Interviewer: The target is 4-carboxymuconolactone decarboxylase from Rhodobacterales.

Target sequence: MSERMKQGMATRRRVLGNAHVDRAEAAKDGFDAPFQEMITEAAWGHVWSRGTITDRERSMLTIALLAGLGNDAELALHVRATANTGASREDVLEALMHVAIYAGVPRANHAIGIAKRTFEEMGAA

Starting antibody Fv: VH: EVQLQQSGPELVKPGASVKMSCKASGYDFSKFWTHWVKQKPGQGLEWIGYIDNEEDETKYNEKFKGKATLTSDKSSSTAYMELSSLTSEDSAVYYCARLGSESYWGQGTLVTVSA VL: DIVMTQSPATLSVTPGDRVSLSCRASQSVRKYLHWYRQKSHESPRLLIKYVSESLSGIPSRFSGSGSGSDFTLSINSVEPEDVGVYYCQNSKNFLITFGSGTKLEIK

A model of the two together, with the target as the first chain:
Amino acid sequence: MSERMKQGMATRRRVLGNAHVDRAEAAKDGFDAPFQEMITEAAWGHVWSRGTITDRERSMLTIALLAGLGNDAELALHVRATANTGASREDVLEALMHVAIYAGVPRANHAIGIAKRTFEEMGAA
Amino acid sequence: EVQLQQSGPELVKPGASVKMSCKASGYDFSKFWTHWVKQKPGQGLEWIGYIDNEEDETKYNEKFKGKATLTSDKSSSTAYMELSSLTSEDSAVYYCARLGSESYWGQGTLVTVSA
Amino acid sequence: DIVMTQSPATLSVTPGDRVSLSCRASQSVRKYLHWYRQKSHESPRLLIKYVSESLSGIPSRFSGSGSGSDFTLSINSVEPEDVGVYYCQNSKNFLITFGSGTKLEIK
């Protein structure tokens, strides 16, 4: 395993959690293994592992992008991930206010609904 | 109607392990995290950690890493905590809780570590 | 790690007294500060969430105030049923810590 792959896997586990990664790794097979390895190195090794901005700031960016693109399941996953990255409820709201301006109020309002449900589930409502 | 029912008291020897249960009813167990809290006799509350019952993610207070292991079983709506390598410092009441905009606590499980 | 310090450790009062319980955090917890009461041989009960928001069914004599790292639970006229230990709890960044507790007694 390359150093970048090792770093990417460690960062992925830090941000998304060990149980989530274990399930993803168990579901990996010959069809998608090259994709999963590429993403582990690229997303987690090259991007998320950079020190230029914090895990908190990366969470805010990721949440905004997922909300703007309408990816509800990944949005919920990354709202849960704020327990690991340190992004606050206020940080998530600020990210979603940007979505309202640049991707539209209905899109942001939908994403806020997802964030609220997710925080309540986490015991953080 | 929300209830968290914990297993009964345990009397155990030093060096042993104990596993206790927390059965939820009245809500969708898999959608809410379960928190665990320690309280030594006559002392305050100490957060142990949580388990995300849907994703099985856990997080521990650093003091309890290696001491406590949290698991859950969605099919029985039950969370579990195992305490290992017991010492007298582990003698306490242990609570499970669902926290958030509302707070629901189990009745506590008394663990007594005695030679 | 955020340390929550409560004072006084014990407060002995007469019914009808106005009392204030202090909670100080080692760093700002913003609004993520909650208050519990634990009666003898019972599980803790949430009284106040987010500094000042009362839960349904909590008597109006209980109120919370403060900000950042300094918080107060006030009881404007203590009743005998208020006996117990009061804990503040922080939930900043979804990490949970409890204060050391203030025991409220009736003289």
């Amino acid at each position: 395993m390359s150093e970048r792959m090792k770093q990417g896997m460690a960062t992925r586990r830090r941000v998304l959690g060990n149980a989530h990664v274990d399930r993803a790794e168990a579901a990996k097979d010959g069809f998608d293994a090259p994709f999963q390895e590429m993403i582990t190195e690229a997303a987690w090794g090259h991007v998320w592992s950079r020190g230029t901005i914090t895990d908190r700031e990366r969470s805010m960016l990721t949440i905004a992008l997922l909300a703007g693109l309408g990816n509800d399941a990944e949005l919920a996953l990354h709202v849960r991930a704020t327990a690991n990255t340190g992004a606050s409820r206020e940080d998530v709201l600020e990210a979603l206010m940007h979505v309202a301006i640049y991707a539209g109020v209905p899109r942001a309002n939908h994403a806020i609904g997802i964030a609220k449900r997710t925080f309540e589930e986490m015991g953080a409502a | 109607e929300v209830q968290l029912q914990q297993s009964g008291p345990e009397l155990v020897k030093p060096g042993a392990s104990v596993k206790m249960s927390c059965k939820a009813s009245g809500y969708d167990f898999s959608k809410f995290w379960t928190h665990w809290v320690k309280q030594k006799p006559g002392q305050g509350l100490e957060w142990i950690g949580y388990i995300d019952n849907e994703e099985d993610e856990t997080k521990y207070n650093e003091k309890f890493k290696g001491k406590a292991t949290l698991t859950s079983d969605k099919s029985s709506s039950t969370a579990y905590m195992e305490l290992s390598s017991l010492t007298s410092e582990d003698s306490a009441v242990y609570y499970c809780a669902r926290l958030g905009s509302e707070s629901y606590w189990g009745q506590g499980t008394l663990v007594t570590v005695s030679a | 790690d955020i340390v929550m310090t409560q004072s006084p450790a014990t407060l002995s009062v007469t019914p009808g007294d106005r009392v204030s319980l202090s909670c100080r955090a080692s760093q700002s917890v913003r609004k993520y500060l909650h208050w519990y009461r634990q009666k003898s041989h019972e599980s803790p009960r949430l009284l106040i969430k987010y500094v000042s928001e009362s839960l349904s069914g909590i008597p109006s004599r209980f109120s919370g105030s403060g900000s950042g790292s300094d918080f107060t639970l006030s009881i404007n006229s203590v009743e005998p049923e208020d006996v117990g230990v009061y804990y503040c709890q922080n939930s900043k960044n979804f990490l949970i810590t409890f204060g050391s507790g203030t025991k409220l007694e009736i003289k």

Designer: All structures and effects on binding here come from computer modelling, not measurement.

Interviewer: Numbering sequentially along each chain, what happens with VH F32V/G100T plus VL Y32P?

Designer: The candidate comes out behind in the prediction, with no reliable binding pose. In the parent, VH Phe32 lies against the target's Glu120 and Glu121, VH Gly100 grazes Gly123 and Ala124, and VL Tyr32 rests on Arg89 and Glu90, hydrogen-bonding to the latter. Removing the aromatic rings or crowding the glycine's space could hurt, but the effects can't be separated.

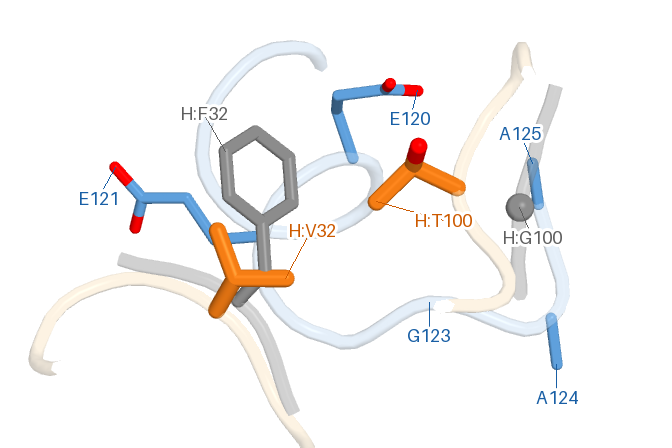
VH G100T and F32V near the target's Glu120, Glu121 and Gly123 to Ala125, with old side chains gray, new ones orange and target residues blue. Only one of the repeated predictions is pictured each time, with dashes for its possible hydrogen bonds; a bond that most other predictions lack is treated as absent in the text.

Interviewer: What about VH G100S alone, in CDR-H3?

Designer: The prediction is essentially unchanged. Serine leans on the target's Glu120 and hydrogen-bonds to its backbone, while nearby binder residues pick up Ala124 and Ala125. VL Phe94 loses the target's Thr82, however, and the rearrangement brings no net benefit. The parent stays.

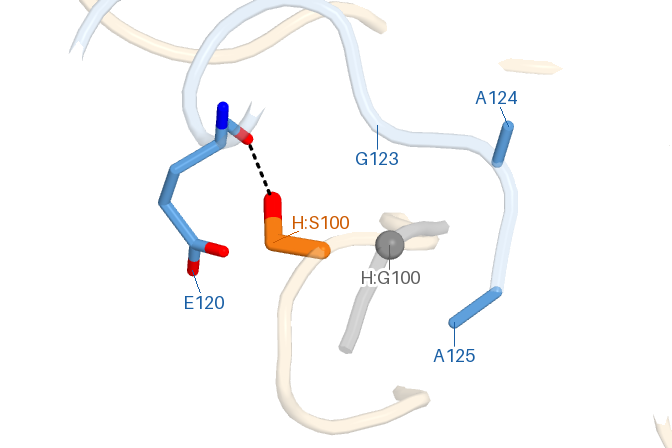
VH G100S with the target's Glu120, Gly123, Ala124 and Ala125.

Interviewer: And VH K59Y, in CDR-H2?

Designer: It comes out level, so lysine remains. Either side chain only brushes the target's Ala83 and Asn84, which suggests a peripheral position. New hydrogen bonds elsewhere, involving the target's Met122 and Arg89, make no evident difference.

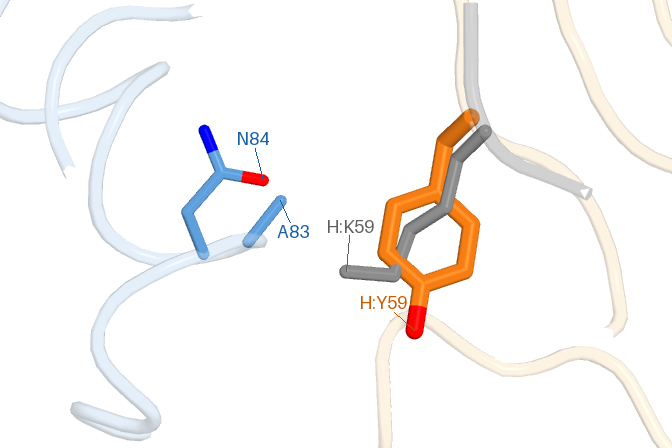
VH K59Y beside the target's Ala83 and Asn84.

Interviewer: What does VL K31H do in CDR-L1?

Designer: It is expected to reduce affinity, and no dependable pose emerges. The parent's lysine only just reaches the target's Glu90, but charges attract beyond direct contact. Histidine is shorter and mostly neutral, so it may give up that attraction.

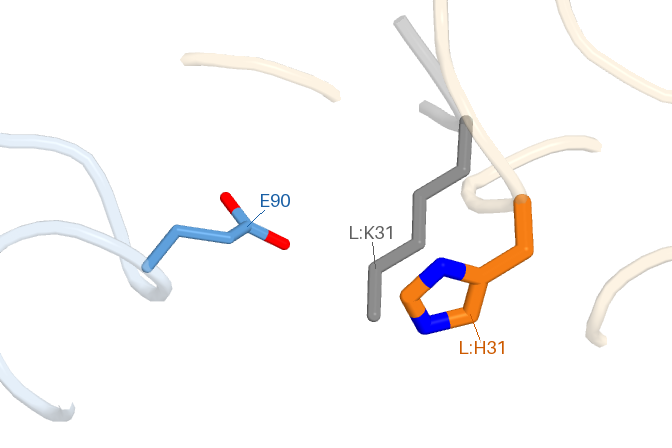
VL K31H near the target's Glu90.

Interviewer: How does VH S101D fare in CDR-H3?

Designer: It brings a large predicted gain and becomes the parent. The local chemistry doesn't explain this: serine hydrogen-bonds to the target's Glu120, whereas aspartate puts a like charge beside it. The benefit may come from a new grip on the target's C-terminal tail. VH His35 now bonds to the Gly123 backbone and joins VH Leu99 against Ala124, while VL Tyr50 loses its bond to Ala125 and VL Phe94 releases Thr82 and Ala124.

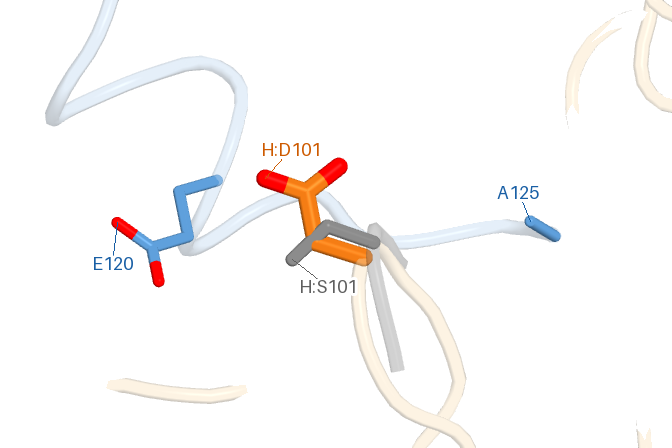
VH S101D with the target's Glu120 and Ala125.

Interviewer: What does VH G100S do on this parent?

Designer: The modelled interface deteriorates sharply, so the candidate is dropped. Serine only skims the target's Glu120 and tail, without its earlier hydrogen bond. Both VH His35's packing on Ala124 and VL Gln89's bond to that residue's backbone disappear. With VH Asp101 next door, even a small side chain may unsettle the tail in this setting.

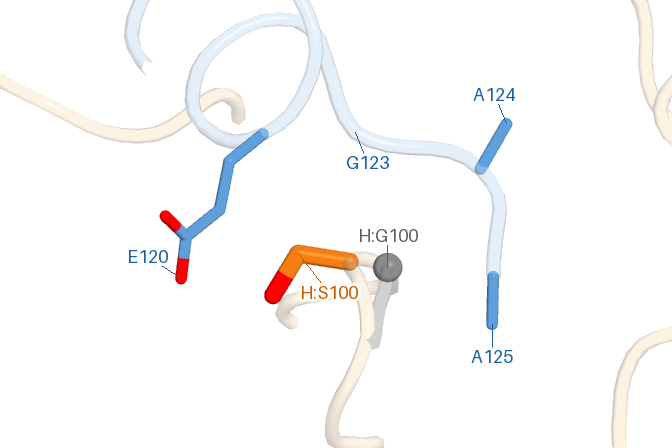
VH G100S next to the target's Glu120 and Gly123 to Ala125.

Interviewer: And the combination VH E54L/R98Y/G100S?

Designer: It comes out ahead in the prediction, and all three mutations carry forward. In CDR-H2, VH Glu54 has a salt bridge to the target's Arg80 but sits near the like-charged Glu121. Leucine packs against Arg80 instead, plausibly relieving that repulsion. At VH 98, neither the parent's arginine nor the tyrosine holds a stable contact, and VH Ser100 touches only lightly. VH Trp33 also gains the target's Ala83. No single mutation can take the credit, though serine is evidently tolerable in this company.

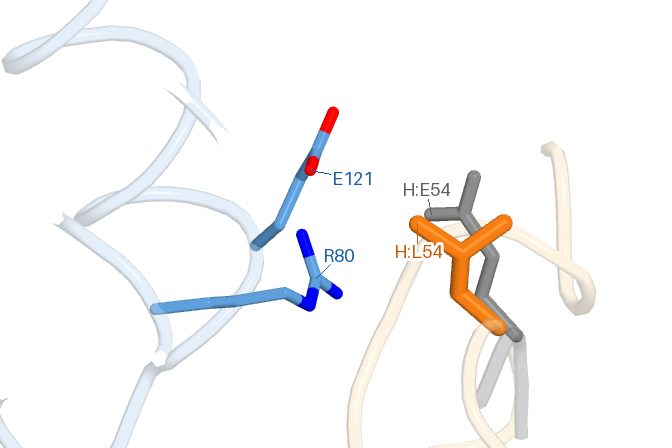
VH E54L with the target's Arg80 and Glu121.

Interviewer: What follows from VH F32T, in CDR-H1?

Designer: A large predicted loss. Phenylalanine spreads across the target's Glu120 and Glu121, while the smaller threonine hardly reaches Glu121 and Met122. The backbone bond from VH Trp33 slips from Glu121 to Met122, and VH His35 lets go of Ala124. I infer that the ring keeps this loop in register with the end of the target's helix.

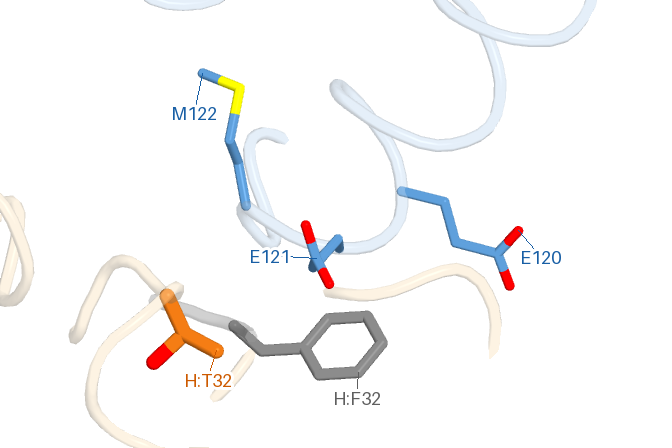
VH F32T near the target's Glu120, Glu121 and Met122.

Interviewer: What about VL L95I, in CDR-L3?

Designer: The modelled interface holds steady, and leucine is kept. Neither residue makes lasting contact with the target, so exchanging similar hydrophobic side chains probably has little to affect.

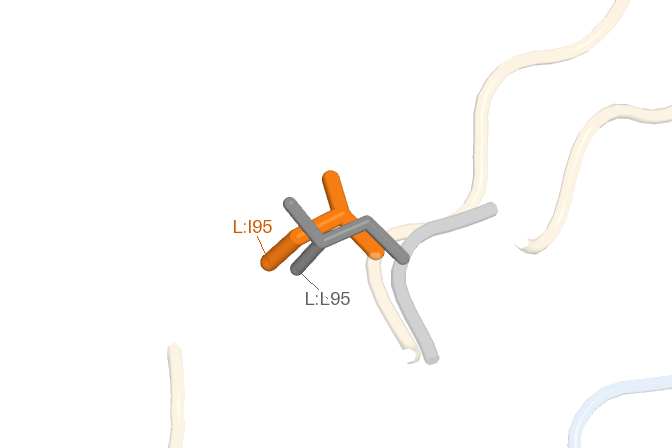
VL L95I, with no target residue near enough to show.

Interviewer: And shortening a CDR-H2 acid with VH E55D?

Designer: There is no appreciable predicted change, so the parent stands. The backbone hydrogen bond to the target's Arg23 survives, while the salt bridge switches from Arg23 to Arg80. With these arginines nearby, an acid of either length seems to find a partner.

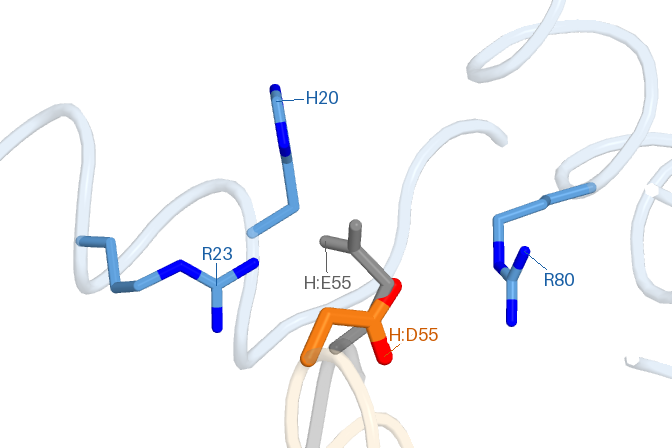
VH E55D among the target's His20, Arg23 and Arg80.

Interviewer: What happens with VH F32L/E57D plus VL F94E?

Designer: The candidate falls far behind in the prediction and has no trustworthy pose. Besides removing the VH Phe32 ring, it shortens VH Glu57, which bonds to the target's backbone at Asn18, Ala19 and His20. It also puts a charge where VL Phe94 meets a largely nonpolar patch of the target's Ala83, Phe119 and Met122, alongside Arg89. Shorter reach and a poorly solvated carboxylate are both plausible costs, but neither is isolated.

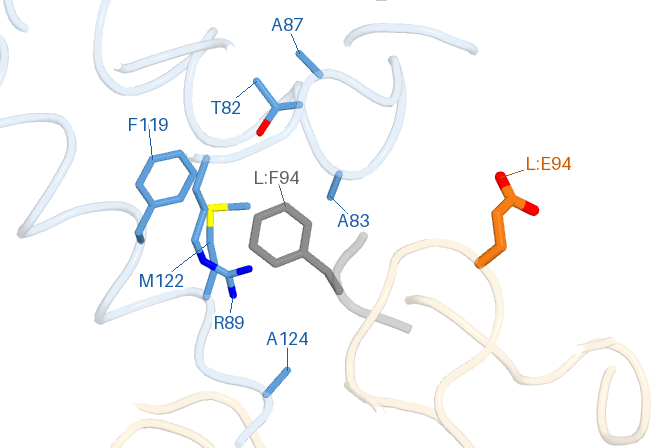
VL F94E, overlaid on the parent's pose, with target residues including Ala83, Arg89, Phe119 and Met122.

Interviewer: How about VH F32S/W33Y/E55D?

Designer: It is expected to reduce affinity greatly, and the pose is again uncertain. VH E55D is neutral alone, so suspicion falls on the aromatic pair. Serine cannot cover the target's Glu120 and Glu121 as phenylalanine does, and tyrosine may fit against Ala83 and Met122 less well than the larger tryptophan. Their shares are unknown.

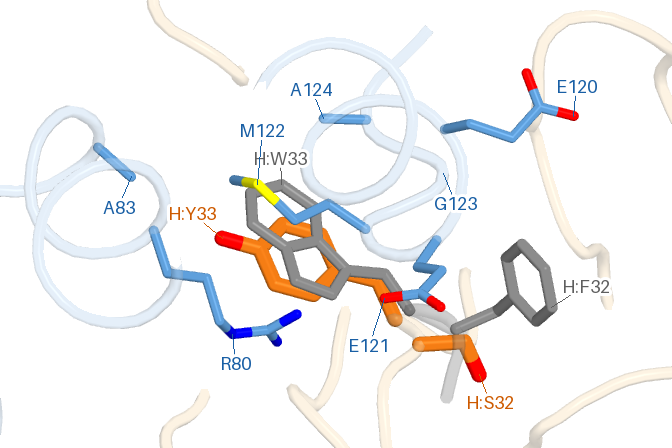
VH W33Y and F32S with target residues including Ala83, Glu120, Glu121 and Met122.

Interviewer: What does VL Y32D do in CDR-L1?

Designer: The prediction hardly moves, and tyrosine stays. Aspartate gives up the packing on the target's Arg89 and Glu90, loses the hydrogen bond and sets a like charge near Glu90. VL Tyr50 takes up contact with Arg89, perhaps compensating, and several VH contacts shift around Arg80. This tyrosine appears less important than its contacts suggest.

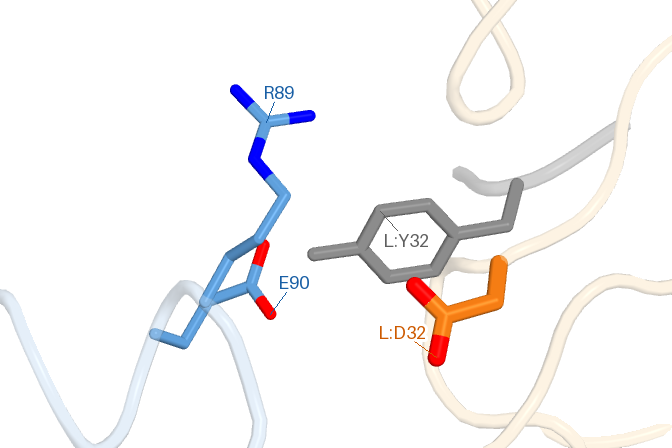
VL Y32D beside the target's Arg89 and Glu90.

Interviewer: And VH D52N, in CDR-H2?

Designer: The modelled interface deteriorates markedly. Aspartate forms a salt bridge with the target's Arg80, which the similarly sized but neutral asparagine scarcely touches. VH Lys31 and Leu54 lose their hold on Arg80 too, and a new bridge from VH Glu55 doesn't make up for it. The charge at VH 52 probably positions the arginine for its other partners.

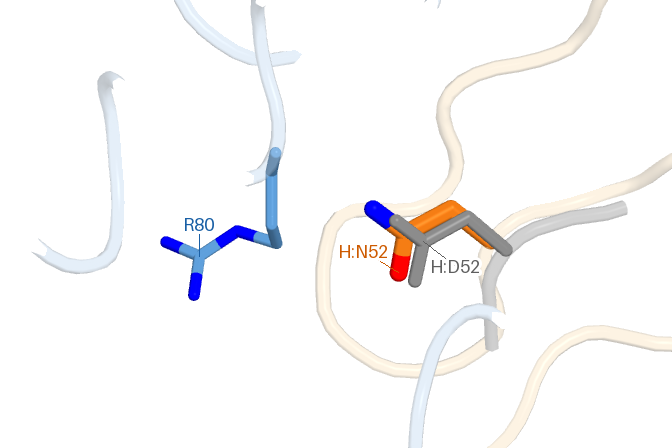
VH D52N near the target's Arg80.

Interviewer: What about VH D101S, restoring the starting residue?

Designer: That gives a predicted gain, and it is kept. Serine makes no persistent target contact, but it removes the negative charge beside the target's Glu120. Easing that repulsion may outweigh the lost contacts of VH Leu99 and VL Tyr36 with Ala125. Since the opposite mutation helps the starting design, the preference seems to depend on the surrounding residues.

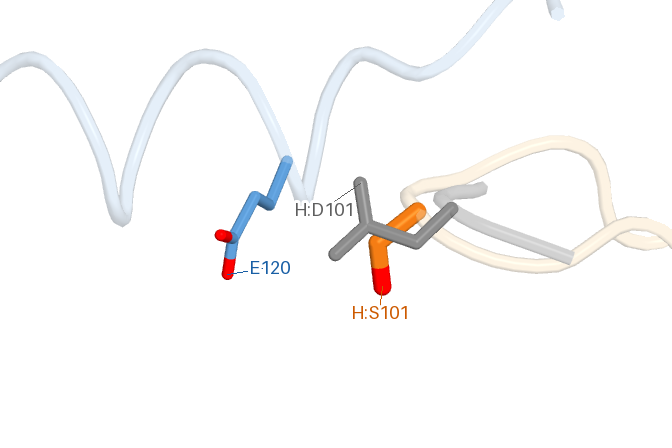
VH D101S beside the target's Glu120.

Interviewer: Which design is best overall?

Designer: This latest candidate, which differs from the start by VH E54L/R98Y/G100S. It comes out far ahead of the start in the prediction, with a confidently modelled interface.

Its sequence is: VH: EVQLQQSGPELVKPGASVKMSCKASGYDFSKFWTHWVKQKPGQGLEWIGYIDNLEDETKYNEKFKGKATLTSDKSSSTAYMELSSLTSEDSAVYYCAYLSSESYWGQGTLVTVSA VL: DIVMTQSPATLSVTPGDRVSLSCRASQSVRKYLHWYRQKSHESPRLLIKYVSESLSGIPSRFSGSGSGSDFTLSINSVEPEDVGVYYCQNSKNFLITFGSGTKLEIK

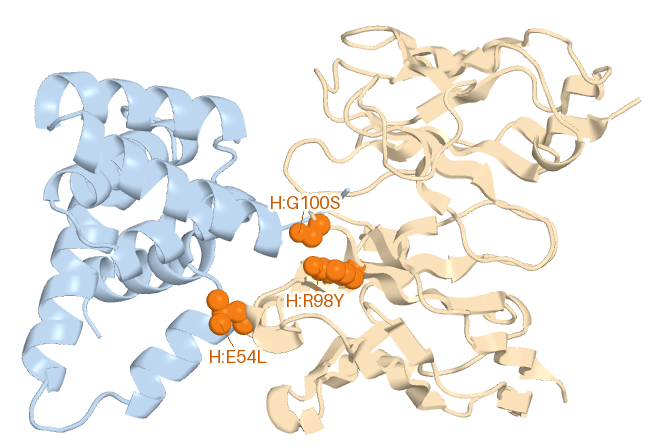
The final complex, with the target pale blue, the binder pale orange and side chains that differ from the start as orange spheres.

Interviewer: So what does this target want from a binder?

Designer: The predictions favor acids facing its arginines. VH Asp52 pairs with Arg80 and has the clearest support, while VH Glu55 and Asp56 pair with Arg23, and position 55 accepts either acid. VH 54, close to Glu121 as well as Arg80, accommodates a nonpolar leucine, though that is only seen in combination. Near the target's Glu90, positive charge is favored, supplied by VL Arg30 and Lys31.

They also favor a large aromatic at VH 32, over the target's Glu120 and Glu121. VH Trp33 and VL Phe94 cover the patch around Ala83 and Met122, and VH Glu57 holds the backbone from Asn18 to His20, although none is varied alone. The target's tail is held by packing and backbone hydrogen bonds, notably from VH His35, VH Leu99 and VL Gln89.

What they disfavor is shrinking VH Phe32, neutralizing VH Asp52 or replacing VL Lys31 with histidine. VH 59, VL 32 and VL 95 tolerate the mutations tried. VH 100 and 101 need judging together with their neighbors, and in the best design both are small, uncharged serines.